# Fitting a nanobody to a DUF2442 domain

How does a binder grip a surface where acidic side chains sit beside greasy ones? Carboxylates need polar partners once water is displaced, while hydrophobic groups need a close-fitting cover. This site, on a DUF2442 domain-containing protein from the Terrabacteria group, presents both. All structures and outcomes here are computed predictions, not measurements.

Target sequence: MTISTSSDALAHPRAATVTVEASSLRVAVEDGREISVPLAWFDWLAKATDDQRRDFTLIGGGAGIWWEALDDGISVPRLFGLPEDI

Starting nanobody: QVQLQESGGGLVQPGGSLRLSCAASGFTLSTYNMRWYRQAPGEEREFVAFIHRHFGLTNYADSVKGRFTISRDNGKNTLYLQMNSLKPEDTAVYFCVARLPSGAFSWGQGTQVTVSS

Structure prediction before any mutation:
Amino acid sequence: MTISTSSDALAHPRAATVTVEASSLRVAVEDGREISVPLAWFDWLAKATDDQRRDFTLIGGGAGIWWEALDDGISVPRLFGLPEDI
Amino acid sequence: QVQLQESGGGLVQPGGSLRLSCAASGFTLSTYNMRWYRQAPGEEREFVAFIHRHFGLTNYADSVKGRFTISRDNGKNTLYLQMNSLKPEDTAVYFCVARLPSGAFSWGQGTQVTVSS
Repeated sequence: MTISTSSDALAHPRAATVTVEASSLRVAVEDGREISVPLAWFDWLAKATDDQRRDFTLIGGGAGIWWEALDDGISVPRLFGLPEDI
Repeated sequence: QVQLQESGGGLVQPGGSLRLSCAASGFTLSTYNMRWYRQAPGEEREFVAFIHRHFGLTNYADSVKGRFTISRDNGKNTLYLQMNSLKPEDTAVYFCVARLPSGAFSWGQGTQVTVSS
């Protein structure tokens, strides 16, 4: 028996707000969830200046957070332990 | 020594498709953020597509969004660019690019894509 679940029923979180704090990154998702992760998980972000850390853009409709000057980014679904779909 | 070799370019009619390949040697492709750039005659090199080293996070130039797809096959240590709905303005030499730990870019030799009737 194959149980089919809608791909829309799978959580594909989209960032609504991203806040860079002193030692953590806080991501508020459009569905109301929020996650806070240590900046230290991302050494390229932890080594950056405060100005660089705040200079991000949302890509893929909020599926990704991109720091152009740092040449790196974060997958929002991966923060929730979910498969990526950008 | 880090080496990148593109292939799959050619002549195609408008509206056609091509798939470019970039074989990486001397390093594990999945440990680097990878990019495609292109350069038309007399123009500067232009960003096309990006794929994150650890996640499936991707980004595209506005001019190719919805038409081009970057992907990789870690088992073959190969990066791909699927190009659909090609237009004459897509005519260029396409380069596979890795950003090294030093911050420098390592460029492939390029593969020519020509979109013409």

Numbering is sequential along each chain, with no antibody scheme. Substitutions are always in the binder, and each mutant is built on and compared with the incumbent, the best design so far.

Initially, the binder's N33 and R35 (CDR1) and R99 (CDR3) engage target D71. CDR2 supplies the rest, including H52 and R53 at target D72, F50 at target W66, and F55 and G56 at target E84.

## N33->T, R35->Y, T58->R, N59->E

Q: Do these substitutions damage the interface?

A: No, they likely benefit binding. In CDR1, T33 trades asparagine's bond to the target D71 backbone for one to its side chain, and touches target W66. Y35 gives up a salt bridge to target D71. In CDR2, R58 settles against target I86, while E59 stays on target I59 and adds a hydrogen bond to the target G60 backbone. The gains apparently outweigh the lost bridge, and all four substitutions carry forward.

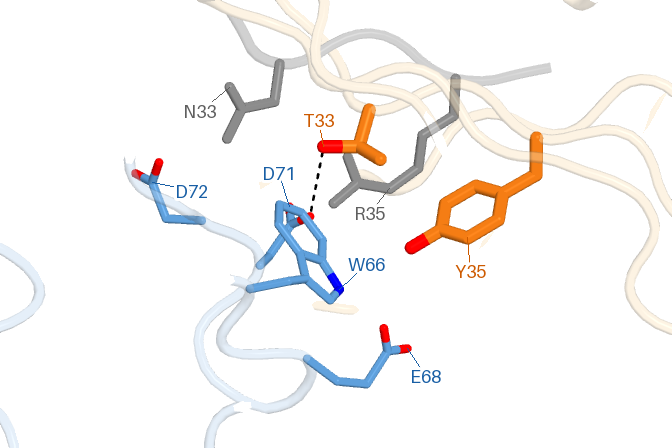
N33->T and R35->Y near target W66, E68 and D71, with old side chains gray, new ones orange and target residues blue. In every panel, a dashed line is a polar contact in that particular model; only those that persist from model to model count as bonds in the text.

## F55->L, G56->L, L57->F, E59->D

Q: Is this mutant a stronger or weaker candidate?

A: Weaker, by prediction. L55 only grazes target E84, where phenylalanine rested. F57 shifts from target G73 and S75 to target I59 and G64, and binder R58 leaves target I86. L56 and D59 preserve their predecessors' hydrogen bonds, so poorer packing may be the cost.

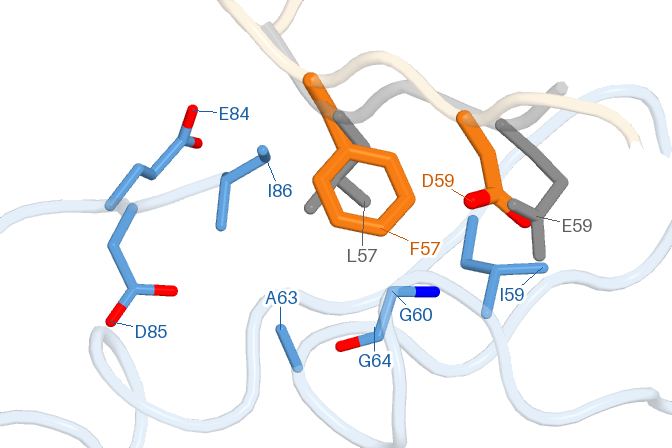
L57->F and E59->D near target I59, G60 and G64.

## R53->L, F55->Y, R58->L

Q: Would this mutant bind less well than the incumbent?

A: Yes, less well in the model. R53 in CDR2 forms salt bridges with target D71 and D72, whereas leucine finds no steady partner. Y55 and L58 retain contact with target E84 and I86 respectively, making the lost charge pairing the likeliest cause.

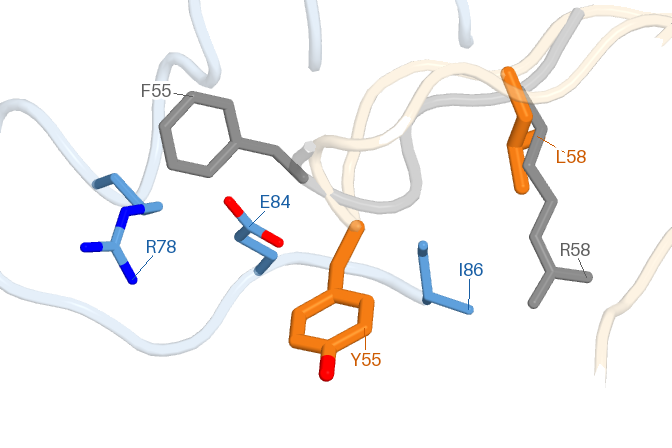
F55->Y and R58->L near target E84 and I86.

## T33->F, Y35->K, R53->H, R58->K

Q: Are these substitutions tolerated without loss of affinity?

A: No, predicted affinity falls sharply. The mutant cannot be placed reliably, so explanations are inferences from the incumbent's contacts. F33 cannot supply threonine's hydrogen bond to target D71, and mostly neutral H53 is a poor partner for carboxylates.

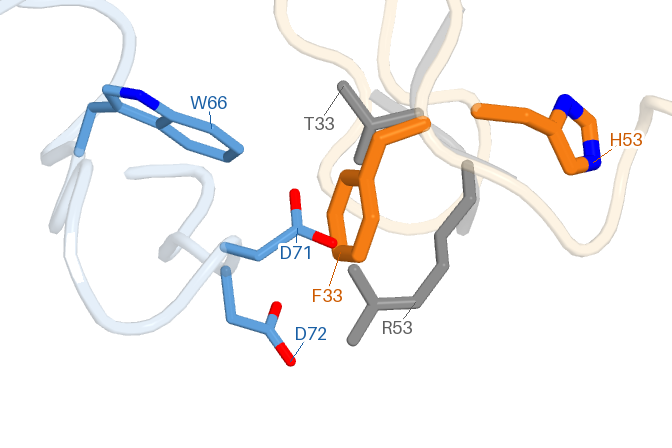
T33->F and R53->H laid onto the incumbent's pose, near target W66, D71 and D72.

## Y35->N, F50->L, F55->S, R58->K

Q: Does this combination harm the interface?

A: Yes, binding likely suffers badly, and no dependable pose emerges. Binder F50 covers target I59 and W66, and binder F55 leans on target E84. Smaller side chains may leave both patches exposed, though four simultaneous changes obscure the cause.

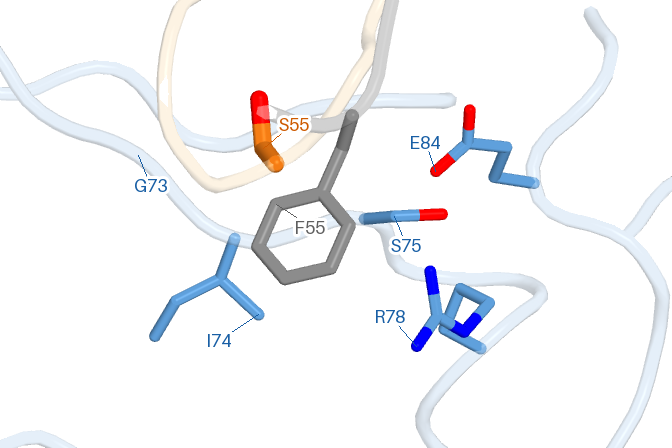
F55->S near target S75, R78 and E84.

## F50->I, R53->H, F55->Y, R99->Y

Q: Do these changes make a stronger or weaker candidate?

A: Much weaker, the prediction suggests, with placement uncertain. The substitutions remove the arginines that pair with target E68, D71 and D72, along with the ring covering target W66. Both charge pairing and packing plausibly suffer.

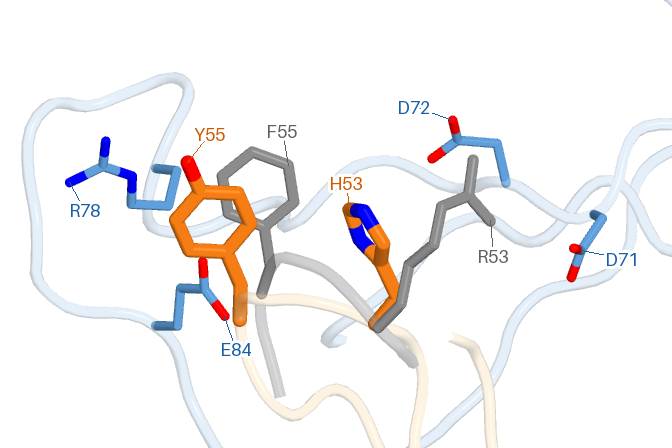
F55->Y and R53->H laid onto the incumbent's pose, near target D71, D72 and E84.

## G56->P, R58->F, E59->V

Q: Would this mutant bind less well than the incumbent?

A: Yes, far less well as modelled, without a settled pose. Binder G56 bonds through its backbone to target E84, and proline has no amide hydrogen to donate. Valine also lacks the carboxylate that lets E59 reach the target G60 backbone.

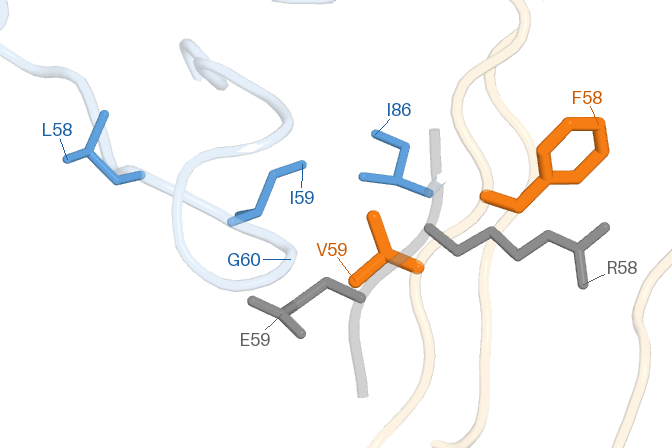
R58->F and E59->V near target I59, G60 and I86.

## H52->V, F55->H, G56->N

Q: Is affinity preserved through these substitutions?

A: Yes, and predicted affinity even improves greatly. V52 loses histidine's hydrogen bond to target D72 but still rests against it and target W66. H55 keeps phenylalanine's contact with target E84 and adds hydrogen bonds to it and the target G73 backbone. N56 preserves the backbone bond to target E84, while binder R99 loses its salt bridge to target E68.

A ring that can hydrogen-bond plausibly suits the acidic neighbor, though no substitution is tested alone. This mutant becomes the incumbent.

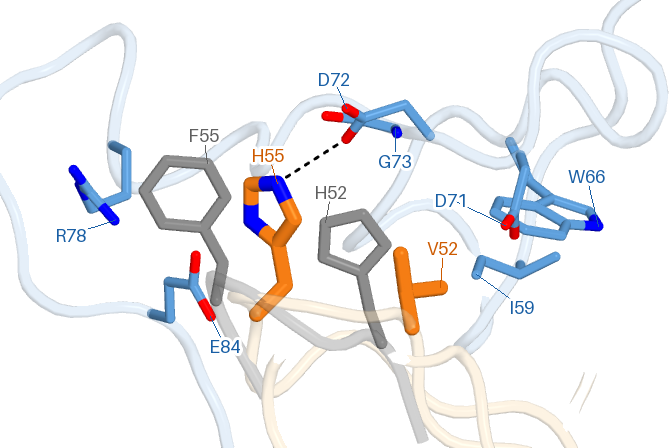
H52->V and F55->H near target W66, D72, G73 and E84.

## F50->K, R53->G, N56->L, L57->V

Q: Is the interface damaged by these changes?

A: Yes, binding likely suffers severely, and the docking is unresolved. K50 would put a charge against hydrophobic target I59 and W66, and G53 cannot form salt bridges. V57 may fall short of target G64, I74 and S75, which leucine reaches.

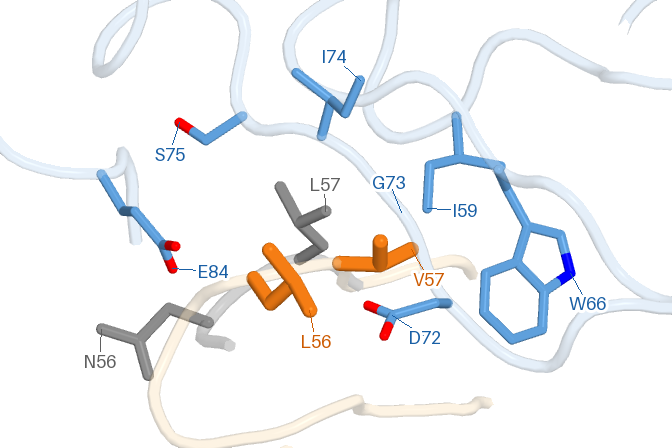
L57->V and N56->L laid onto the incumbent's pose, near target I74, S75 and E84.

## T33->Y, V52->A, R58->T

Q: Is this a stronger or weaker candidate?

A: Far weaker in the prediction, with no trustworthy pose. Bulky Y33 may not fit where threonine bonds to target D71. A52 offers less surface to target W66, and T58 may not reach target I86 as arginine does.

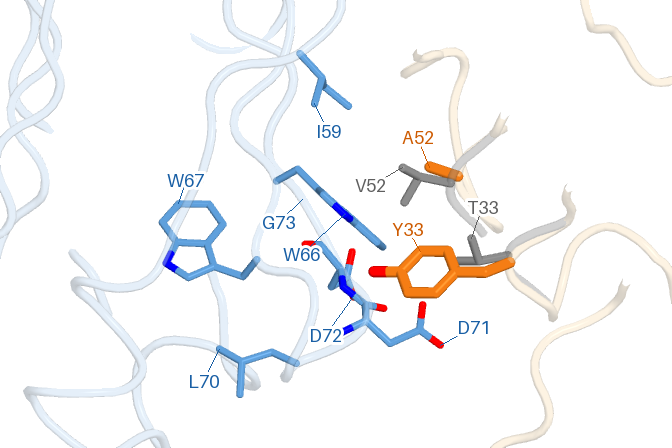
T33->Y and V52->A laid onto the incumbent's pose, near target W66, D71 and D72.

## F50->L, R53->I, L57->T

Q: Would binding fall below the incumbent's?

A: Yes, it is expected to fall far below, and placement is unreliable. I53 offers no charge to target D71 and D72. L50 and T57 probably thin the hydrophobic cover over the target strands carrying W66 and S75.

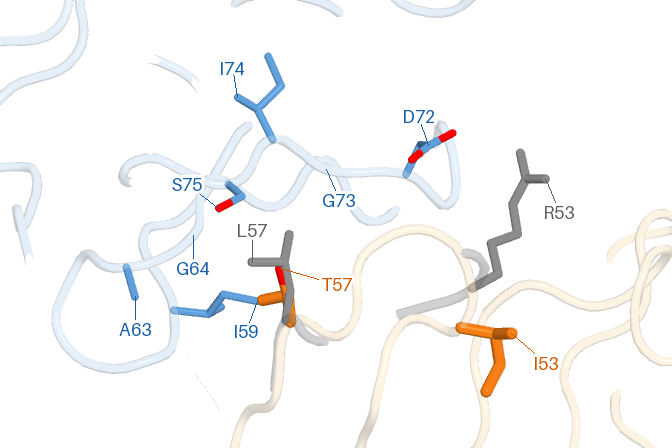
R53->I and L57->T laid onto the incumbent's pose, near target G64, D72 and S75.

## T33->N, R58->L, E59->N

Q: Does the binder tolerate these without losing affinity?

A: No, computed affinity drops steeply, leaving no clear pose. Restoring both starting asparagines may forfeit the bonds to the target D71 side chain and G60 backbone. Leucine at binder position 58 reached target I86 earlier, so its role is unclear.

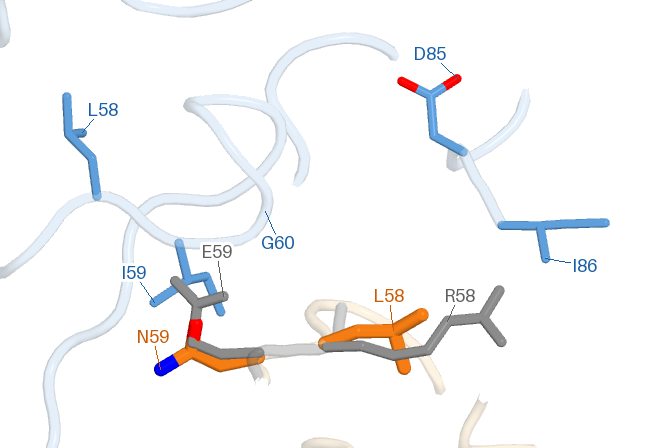
R58->L and E59->N laid onto the incumbent's pose, near target I59, G60 and I86.

## V52->Y, R53->N, E59->L

Q: Do these substitutions hurt the interface?

A: Yes, binding likely suffers greatly, and no convincing complex emerges. Y52 may crowd valine's place against target W66. N53 cannot form salt bridges with the target aspartates, and leucine's side chain cannot bond to target G60.

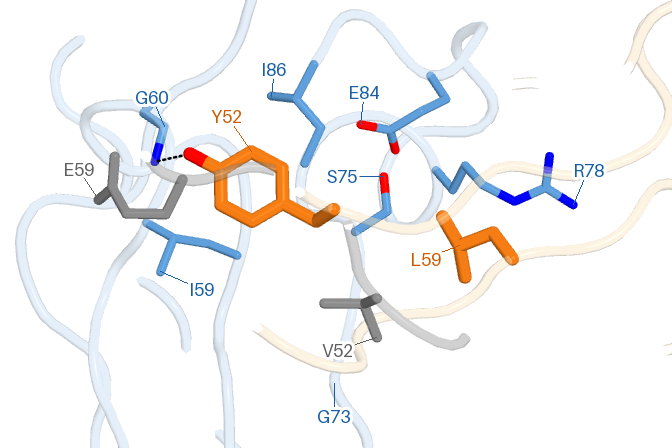
V52->Y and E59->L near target I59, G60 and G73.

## N56->K, E59->K, R99->D

Q: Does this set give a stronger or weaker candidate?

A: A much weaker one, as computed, with the pose in doubt. D99 would bring negative charge beside target E68 and D71, which arginine contacts. K59 probably cannot accept a hydrogen bond from the target G60 backbone as glutamate can.

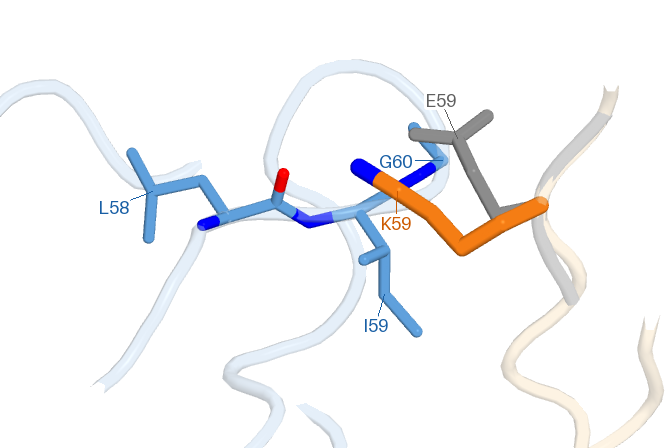
E59->K laid onto the incumbent's pose, near target I59 and G60.

## L29->I, R53->K, A104->G

Q: Would this mutant bind less well than the incumbent?

A: No, it is predicted to bind better. K53 keeps arginine's salt bridge and backbone hydrogen bond with target D71 and nestles against it, but drops the bridge to target D72. Binder positions 29 (CDR1) and 104 (CDR3) make no steady target contact before or after, so contacts do not fully explain the gain. All three substitutions carry forward.

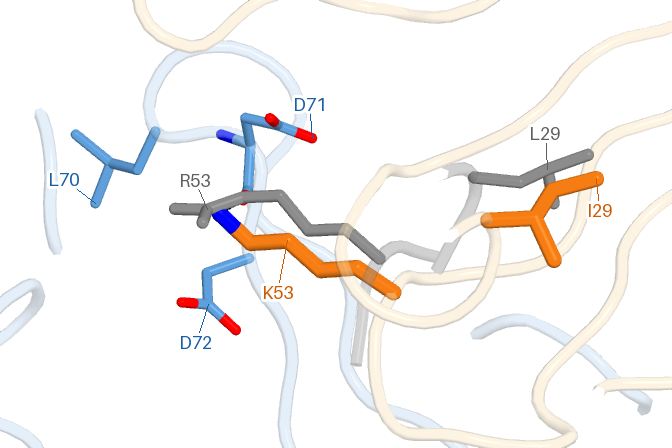
R53->K and L29->I, with target L70, D71 and D72.

## Y35->L, K53->L, L57->T

Q: Are these changes tolerated with affinity intact?

A: No, predicted affinity is largely lost, along with any reliable pose. L53 removes the charge facing target D71, and T57 may loosen leucine's contact with target A63, G64 and S75. Binder Y35 only brushes target W66, so its part is uncertain.

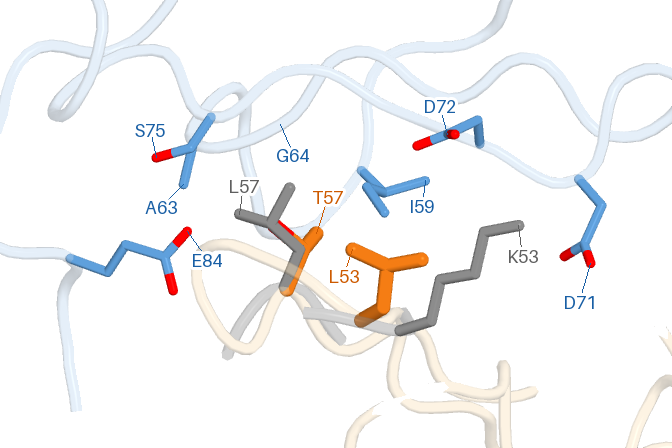
K53->L and L57->T laid onto the incumbent's pose, near target G64, D71 and S75.

## What this target wants

The best design overall is the L29->I, R53->K, A104->G mutant, predicted to bind far better than the start through a confidently modelled interface.

Final sequence: QVQLQESGGGLVQPGGSLRLSCAASGFTISTYTMYWYRQAPGEEREFVAFIVKHHNLREYADSVKGRFTISRDNGKNTLYLQMNSLKPEDTAVYFCVARLPSGGFSWGQGTQVTVSS

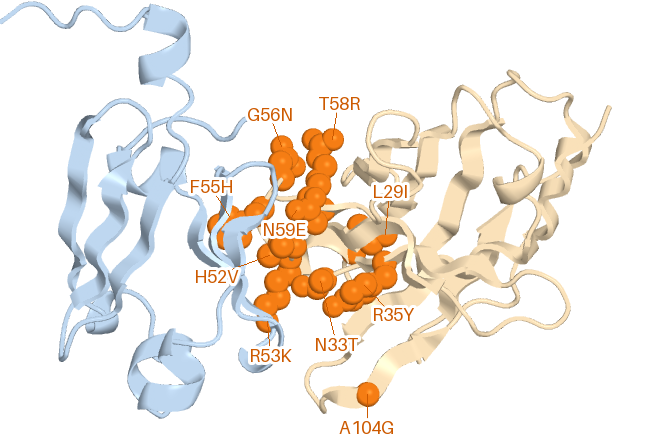
The final complex, with the target pale blue, the binder pale orange and side chains that differ from the start as orange spheres.

The predictions favor surrounding target D71 with a small hydrogen-bonding side chain at binder position 33 and positive ones at 53 and 99. They favor hydrophobic cover from binder F50 and compact V52 over target W66, and from binder L57 over target A63, G64 and S75.

Target E84 appears to suit a polar ring, binder H55, beside a free backbone amide at position 56. At target G60, the favored arrangement is a backbone bond from binder R58 and a glutamate at 59, which also rests on target I59.

The predictions discourage losing the positive charge at binder position 53 or 99, replacing F50, shortening L57, placing large aromatics at 33 or 52, and putting proline at 56. Because every mutant combines substitutions, these preferences remain inferences.